Mutations in an antibody Fv modelled against an endonuclease domain-containing protein

The target was an endonuclease domain-containing protein from Alphaproteobacteria: MYEFAKAMRNDPTDAEYRLWYHLSNRQLLNHKFRRQHPIPPYIVDFCCIEKKIIIELDGGQHAEDGHAIYDKKRDEFLKNAGYDVIRFWNQEVMKNIDSVIETILYKLEHKY

The starting Fv, numbered sequentially along its heavy (HC) and light (LC) chains, was: VH: QVQLKQSDAELVKPGASVKISCKASGYDSKLRLLHWVKQKPEQGLDWIGYILASVGYAKYNEKFKDKVTLTADKSSSTASMHLNSLTSEDSAVYFCKRYLNYYVYWGQGTTLTVSS VL: DILMTQSHKFMSTSVGDRVSITCKASQDILSFLAWYQQKPGRSPKVLIYSASTRTTGVPDRFTGSGSGTDFTLTISNVQSEDLTDYFCQQDLPLPETFGVGTKLELK

All structures and effects reported here were computed rather than measured.

The first variant, HC R32H/LC P93A, was in my reading a predicted gain for binding. In CDR-H1, histidine replaced a salt bridge to target E102 with a hydrogen bond and packing. In CDR-L3, alanine kept proline's contact with target Y21, which gained a hydrogen bond from LC Q27. Closer fit may have offset the lost charge pair, and both mutations entered the current lead.

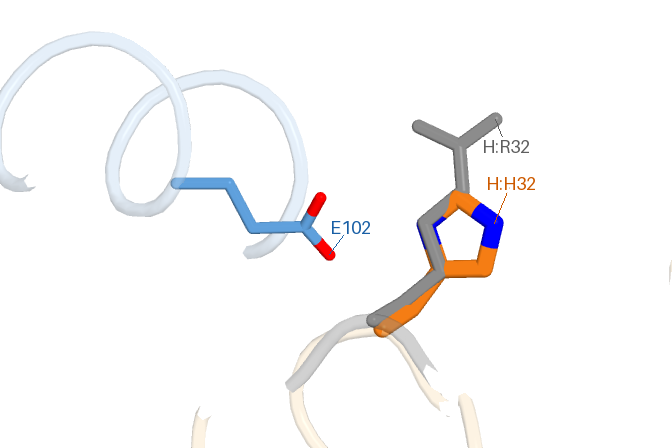
HC R32H near target E102, with the old side chain gray, the new one orange and target residues blue. Throughout, dashed lines are the polar contacts of just the one model drawn; the description keeps to bonds found in a majority of the models.

Set against the current lead, HC L52F/V55I was predicted to bind tighter. Both positions lie in CDR-H2, facing a target helix. HC F52 kept leucine's contacts with E102 and L105, while HC I55 added L105 to valine's Y106 and E109. Larger hydrophobic side chains probably covered this helix better, although HC H35 stopped packing against target D98. Both mutations were carried forward.

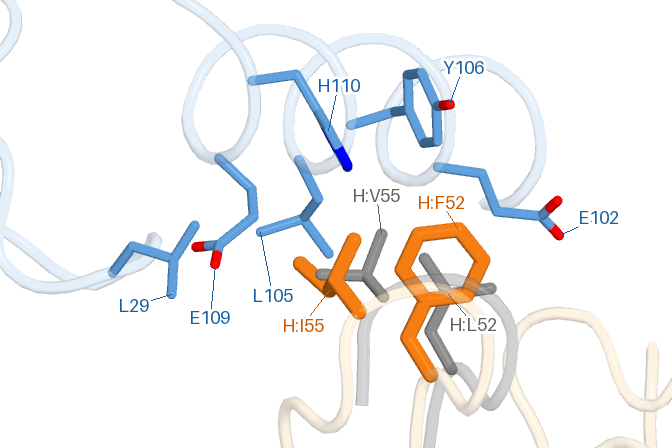
HC L52F/V55I with target E102, L105, Y106 and E109.

For HC L33E/I55V, predicted association was strongly disfavored, and no reliable pose emerged. HC L33, in CDR-H1, had packed against target D98, I101 and E102, its backbone hydrogen-bonding to E102. Since valine had been tolerated at HC 55 earlier, a carboxylate between two acidic residues seemed the likelier cause.

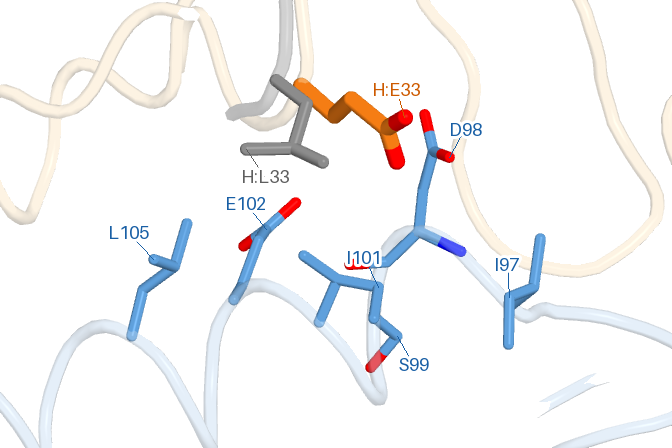
HC L33E, laid onto the earlier design's pose, with target D98, I101 and E102.

Under HC Y50R/F52Y, predicted affinity fell sharply. In CDR-H2, HC Y50 had only grazed target L28, I101 and L105, whereas arginine packed on I101. Tyrosine at HC 52 hydrogen-bonded to E109 but left E102, and HC I55 lost L105 and Y106. Added polarity may have disturbed this hydrophobic patch.

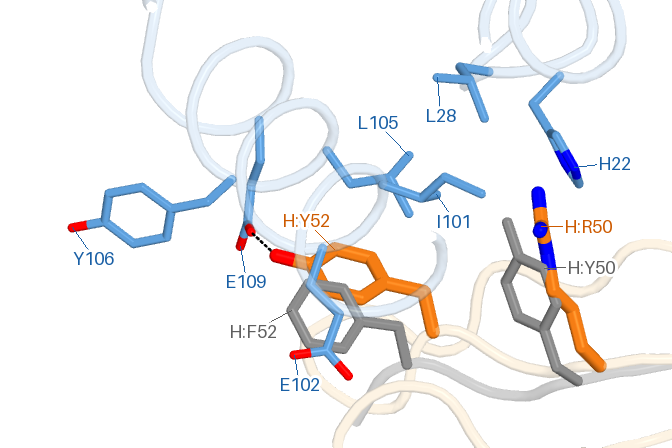
HC Y50R/F52Y with target L28, I101, L105 and E109.

Modelled binding of HC L33R/Y50F showed a large loss relative to the current lead. Arginine formed a salt bridge with target D98 but gave up I101 and E102, and phenylalanine made no lasting contact. HC H35 also lost its hydrogen bond to D98. The new charge pair apparently could not repay these losses.

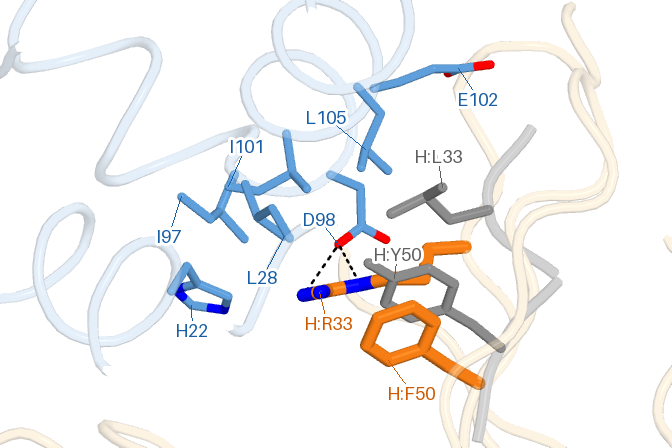
HC L33R/Y50F with target D98, I101 and E102.

Following HC L33N/LC A93E, predicted binding was severely impaired. No dependable pose was found, so the contacts could not explain the result. Asparagine is similar in size to leucine but polar, which may have suited target I101 poorly, while glutamate brought charge beside target Y21.

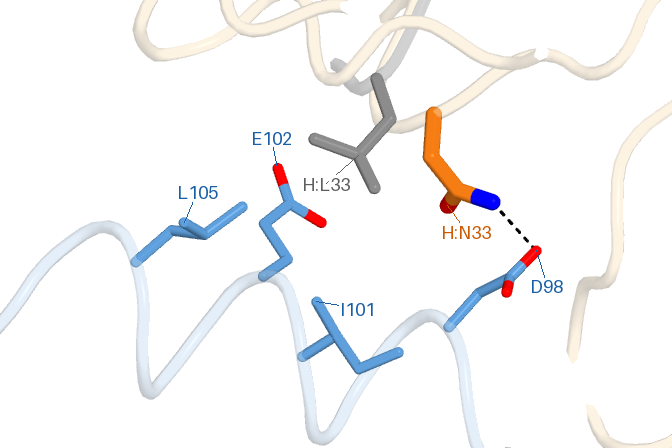
HC L33N with target D98, I101, E102 and L105.

I read HC Y57L/LC L92M as a large predicted loss, and its pose was uncertain. In CDR-H2, HC Y57 had hydrogen-bonded to the backbone of target loop residues Q27 and L29 and packed on L29 and L105. Leucine lacks the hydroxyl for such bonds. In CDR-L3, flexible methionine may also have fitted less well than leucine against target Y17, R18 and Y21.

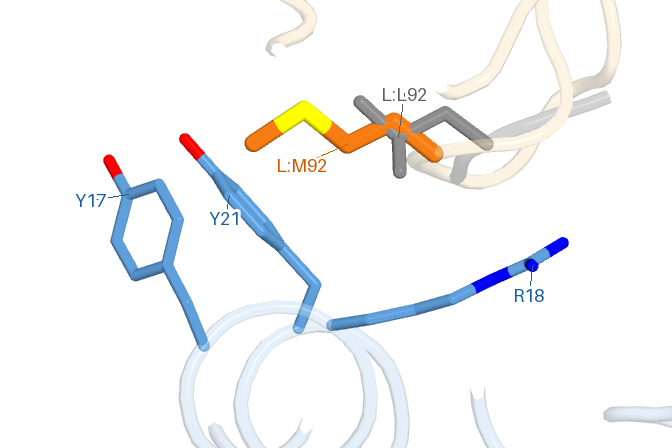
LC L92M with target Y17, R18 and Y21.

Compared with the current lead, HC Y50V/K59R was expected to bind far more weakly. Arginine added a hydrogen bond to lysine's packing on target Q27, but valine made no steady contact, and HC L33 lost I101 and its bond to E102. HC Y50 may therefore have supported its neighbors despite scarcely touching the target.

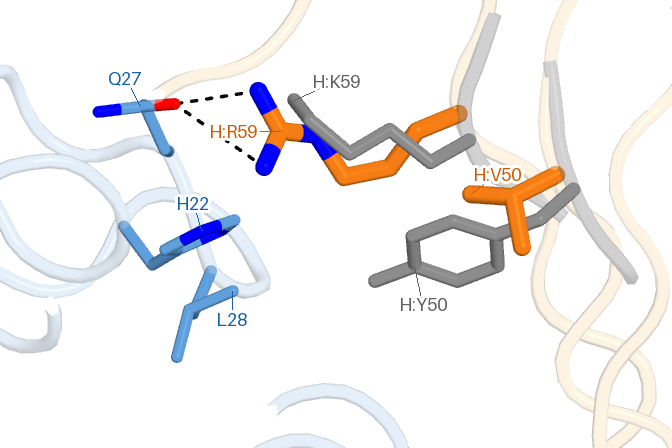
HC Y50V/K59R with target H22, Q27 and L28, the old binder laid onto the new pose.

With HC F52K/Y102H, modelled association was heavily disfavored, and no credible pose remained. Lysine put a charge where phenylalanine had covered target L105 and E102, and histidine shrank the CDR-H3 ring that had rested on target K95. Lost hydrophobic packing was a plausible cause.

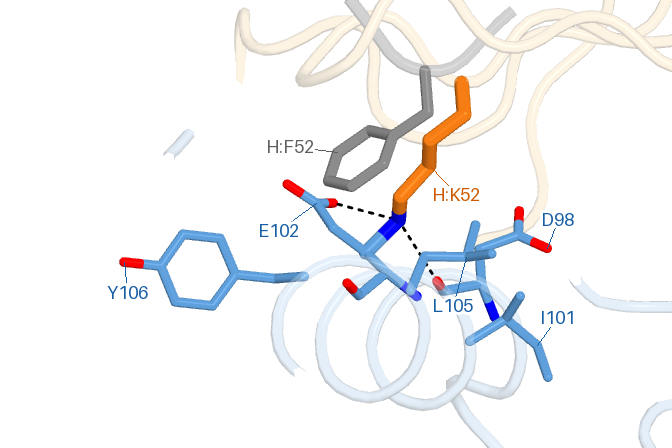
HC F52K with target I101, E102, L105 and Y106.

Under HC L33F/Y102F, computed affinity dropped steeply. HC F33 reached target L105 as well as D98, I101 and E102, and HC F102 still packed on K95. However, the backbone bond to E102 disappeared, and HC I55 lost L105 and Y106, suggesting that the bulkier ring at HC 33 displaced its neighbors.

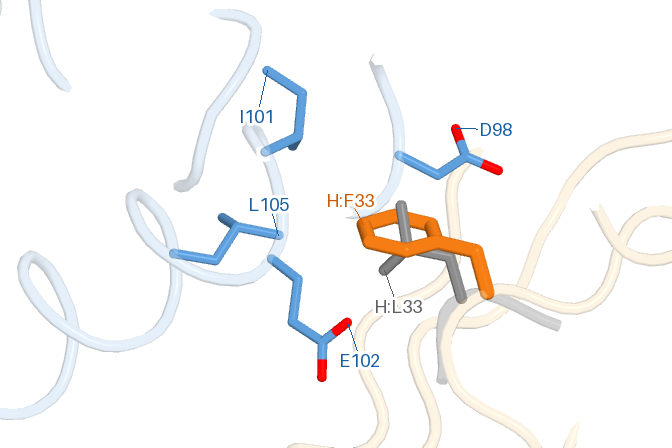
HC L33F with target D98, I101, E102 and L105.

For HC L33G/LC L94M, the binding prediction was a large loss. Methionine preserved the CDR-L3 contact with target H22, but glycine only brushed D98. HC F52 picked up D98 and I101, while HC H32, I55 and Y99 each lost packing. Removing the leucine side chain probably left a gap that rearrangement could not repair.

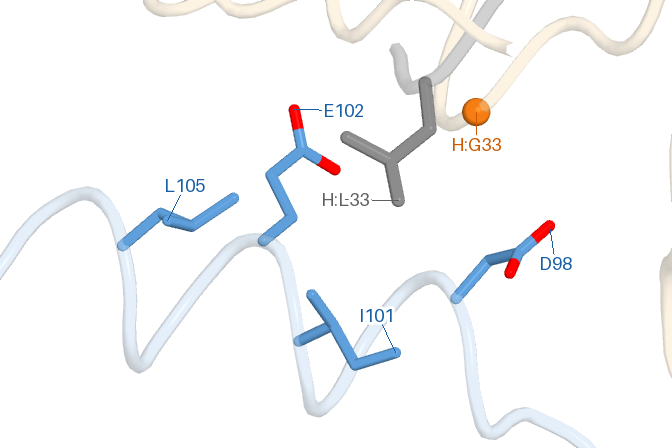
HC L33G with target D98, I101, E102 and L105.

Following LC S31R/S50N, predicted binding was essentially unchanged. In CDR-L1, arginine formed a salt bridge with target D14 where serine had made no steady contact. In CDR-L2, a glancing contact moved from target K95 to M94. An exposed salt bridge competes with water, which may explain the lack of benefit. Neither mutation was kept.

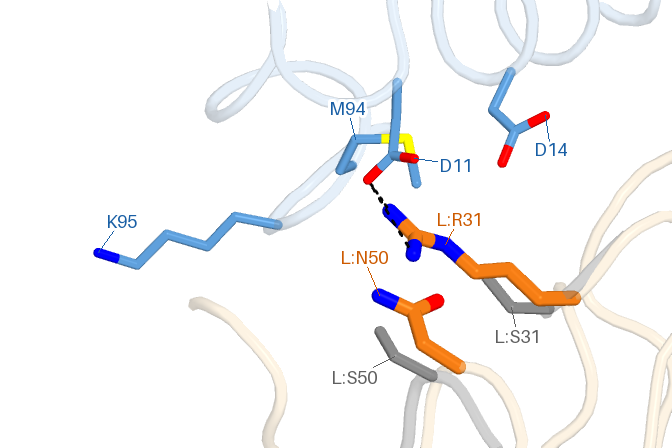
LC S31R/S50N with target D14, M94 and K95.

LC D28G/D91E was, as I read it, neutral for predicted binding. LC 28, in CDR-L1, grazed target Y17 before and after. In CDR-L3, glutamate kept the backbone hydrogen bond to target R18 but lost aspartate's salt bridge, which thus appeared dispensable. The current lead stayed as it was.

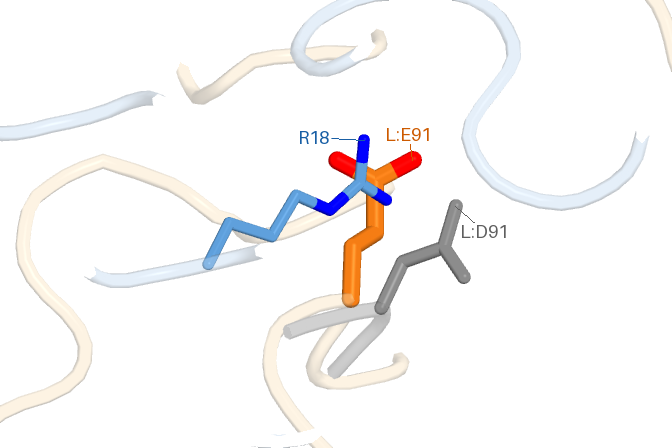
LC D91E with target R18.

Against the current lead, HC Y102F/LC L92F was predicted to bind more weakly. Packing on target K95, Y17, R18 and Y21 persisted, and LC F92 added a backbone hydrogen bond to H22, so the contacts did not explain the decline. Because this loss was milder than that of HC L33F/Y102F, HC L33F probably contributed to the earlier one.

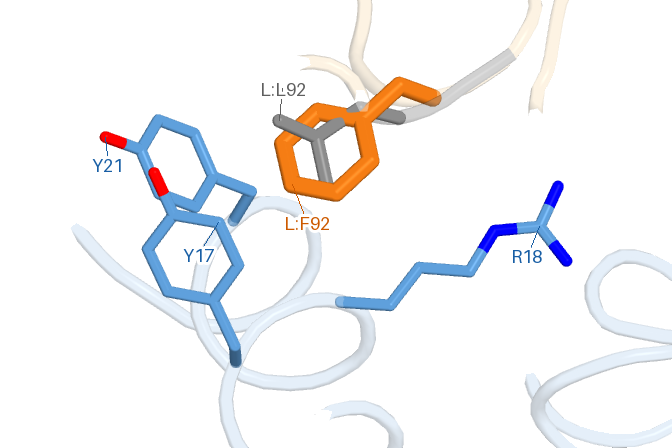
LC L92F with target Y17, R18 and Y21.

For HC F52L/LC L92E, predicted association was strongly disfavored, with no trustworthy pose. Leucine had been tolerated at HC 52 earlier, so suspicion fell on glutamate. Although target R18 was nearby, a carboxylate was probably a poor substitute for leucine against the rings of Y17 and Y21.

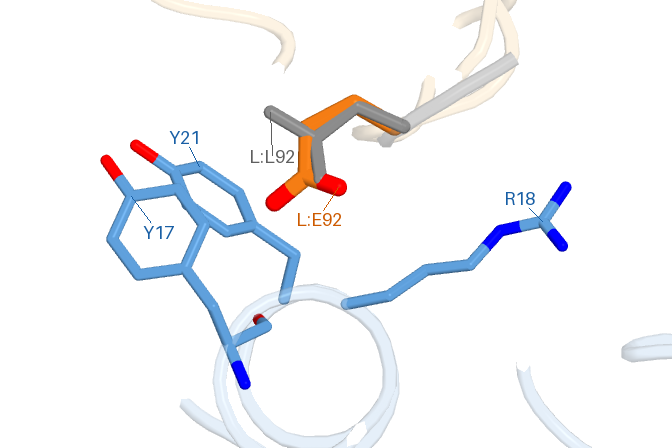
LC L92E, laid onto the earlier design's pose, with target Y17, R18 and Y21.

Under HC Y57M/LC L92V, expected affinity went down markedly. Methionine kept the packing on target L29 and L105 but lost tyrosine's hydrogen bonds to the loop backbone. The shorter valine lost Y17, though it gained a backbone bond to H22. Either loss could have been responsible.

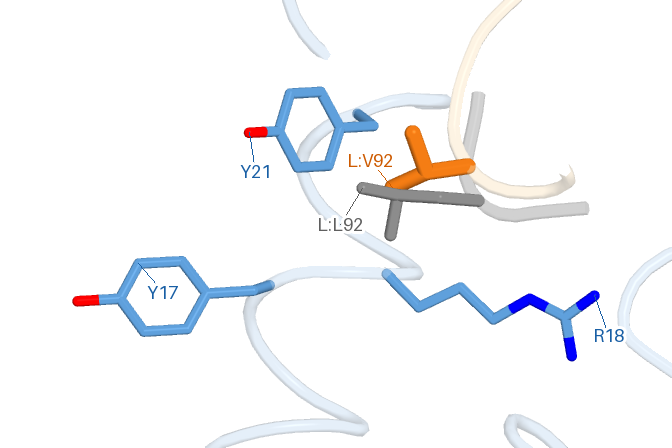
LC L92V with target Y17, R18 and Y21.

The best design overall carried HC R32H/L52F/V55I and LC P93A, and was predicted to bind better than the starting Fv, with a confidently modelled interface: VH: QVQLKQSDAELVKPGASVKISCKASGYDSKLHLLHWVKQKPEQGLDWIGYIFASIGYAKYNEKFKDKVTLTADKSSSTASMHLNSLTSEDSAVYFCKRYLNYYVYWGQGTTLTVSS VL: DILMTQSHKFMSTSVGDRVSITCKASQDILSFLAWYQQKPGRSPKVLIYSASTRTTGVPDRFTGSGSGTDFTLTISNVQSEDLTDYFCQQDLALPETFGVGTKLELK

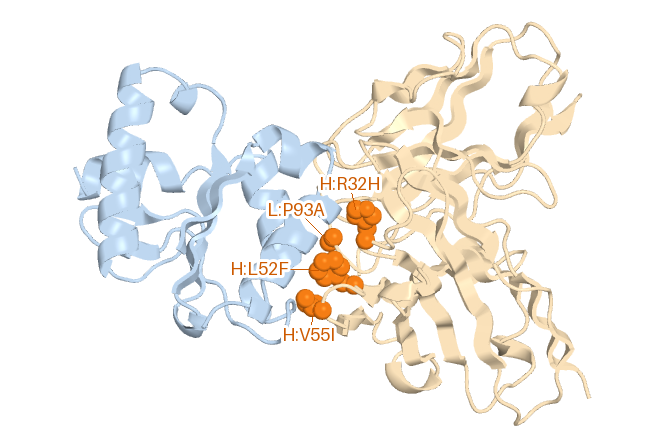
The final complex, with the target pale blue, the binder pale orange and side chains that differ from the start as orange spheres.

Because mutations came in pairs, preferences at single positions remained inferences. Along the target helix spanning D98 to E109, the predictions favored well-fitted hydrophobic side chains: leucine at HC 33, phenylalanine at HC 52 and isoleucine at HC 55, with histidines at HC 32 and 35 hydrogen-bonding to E102 and D98. They favored tyrosine at HC 57 for the target loop backbone, at HC 50 as an apparent support, and at HC 102 against K95. On the helix bearing Y17, R18 and Y21, they favored leucine at LC 92 beside alanine at LC 93.

The predictions argued against charge at these packing positions, against polar, bulkier or absent side chains at HC 33, and against replacing those tyrosines. Adding or removing salt bridges to target D14 and R18 appeared to matter little, so the modelled interface seemed to depend more on fit than on charge pairing.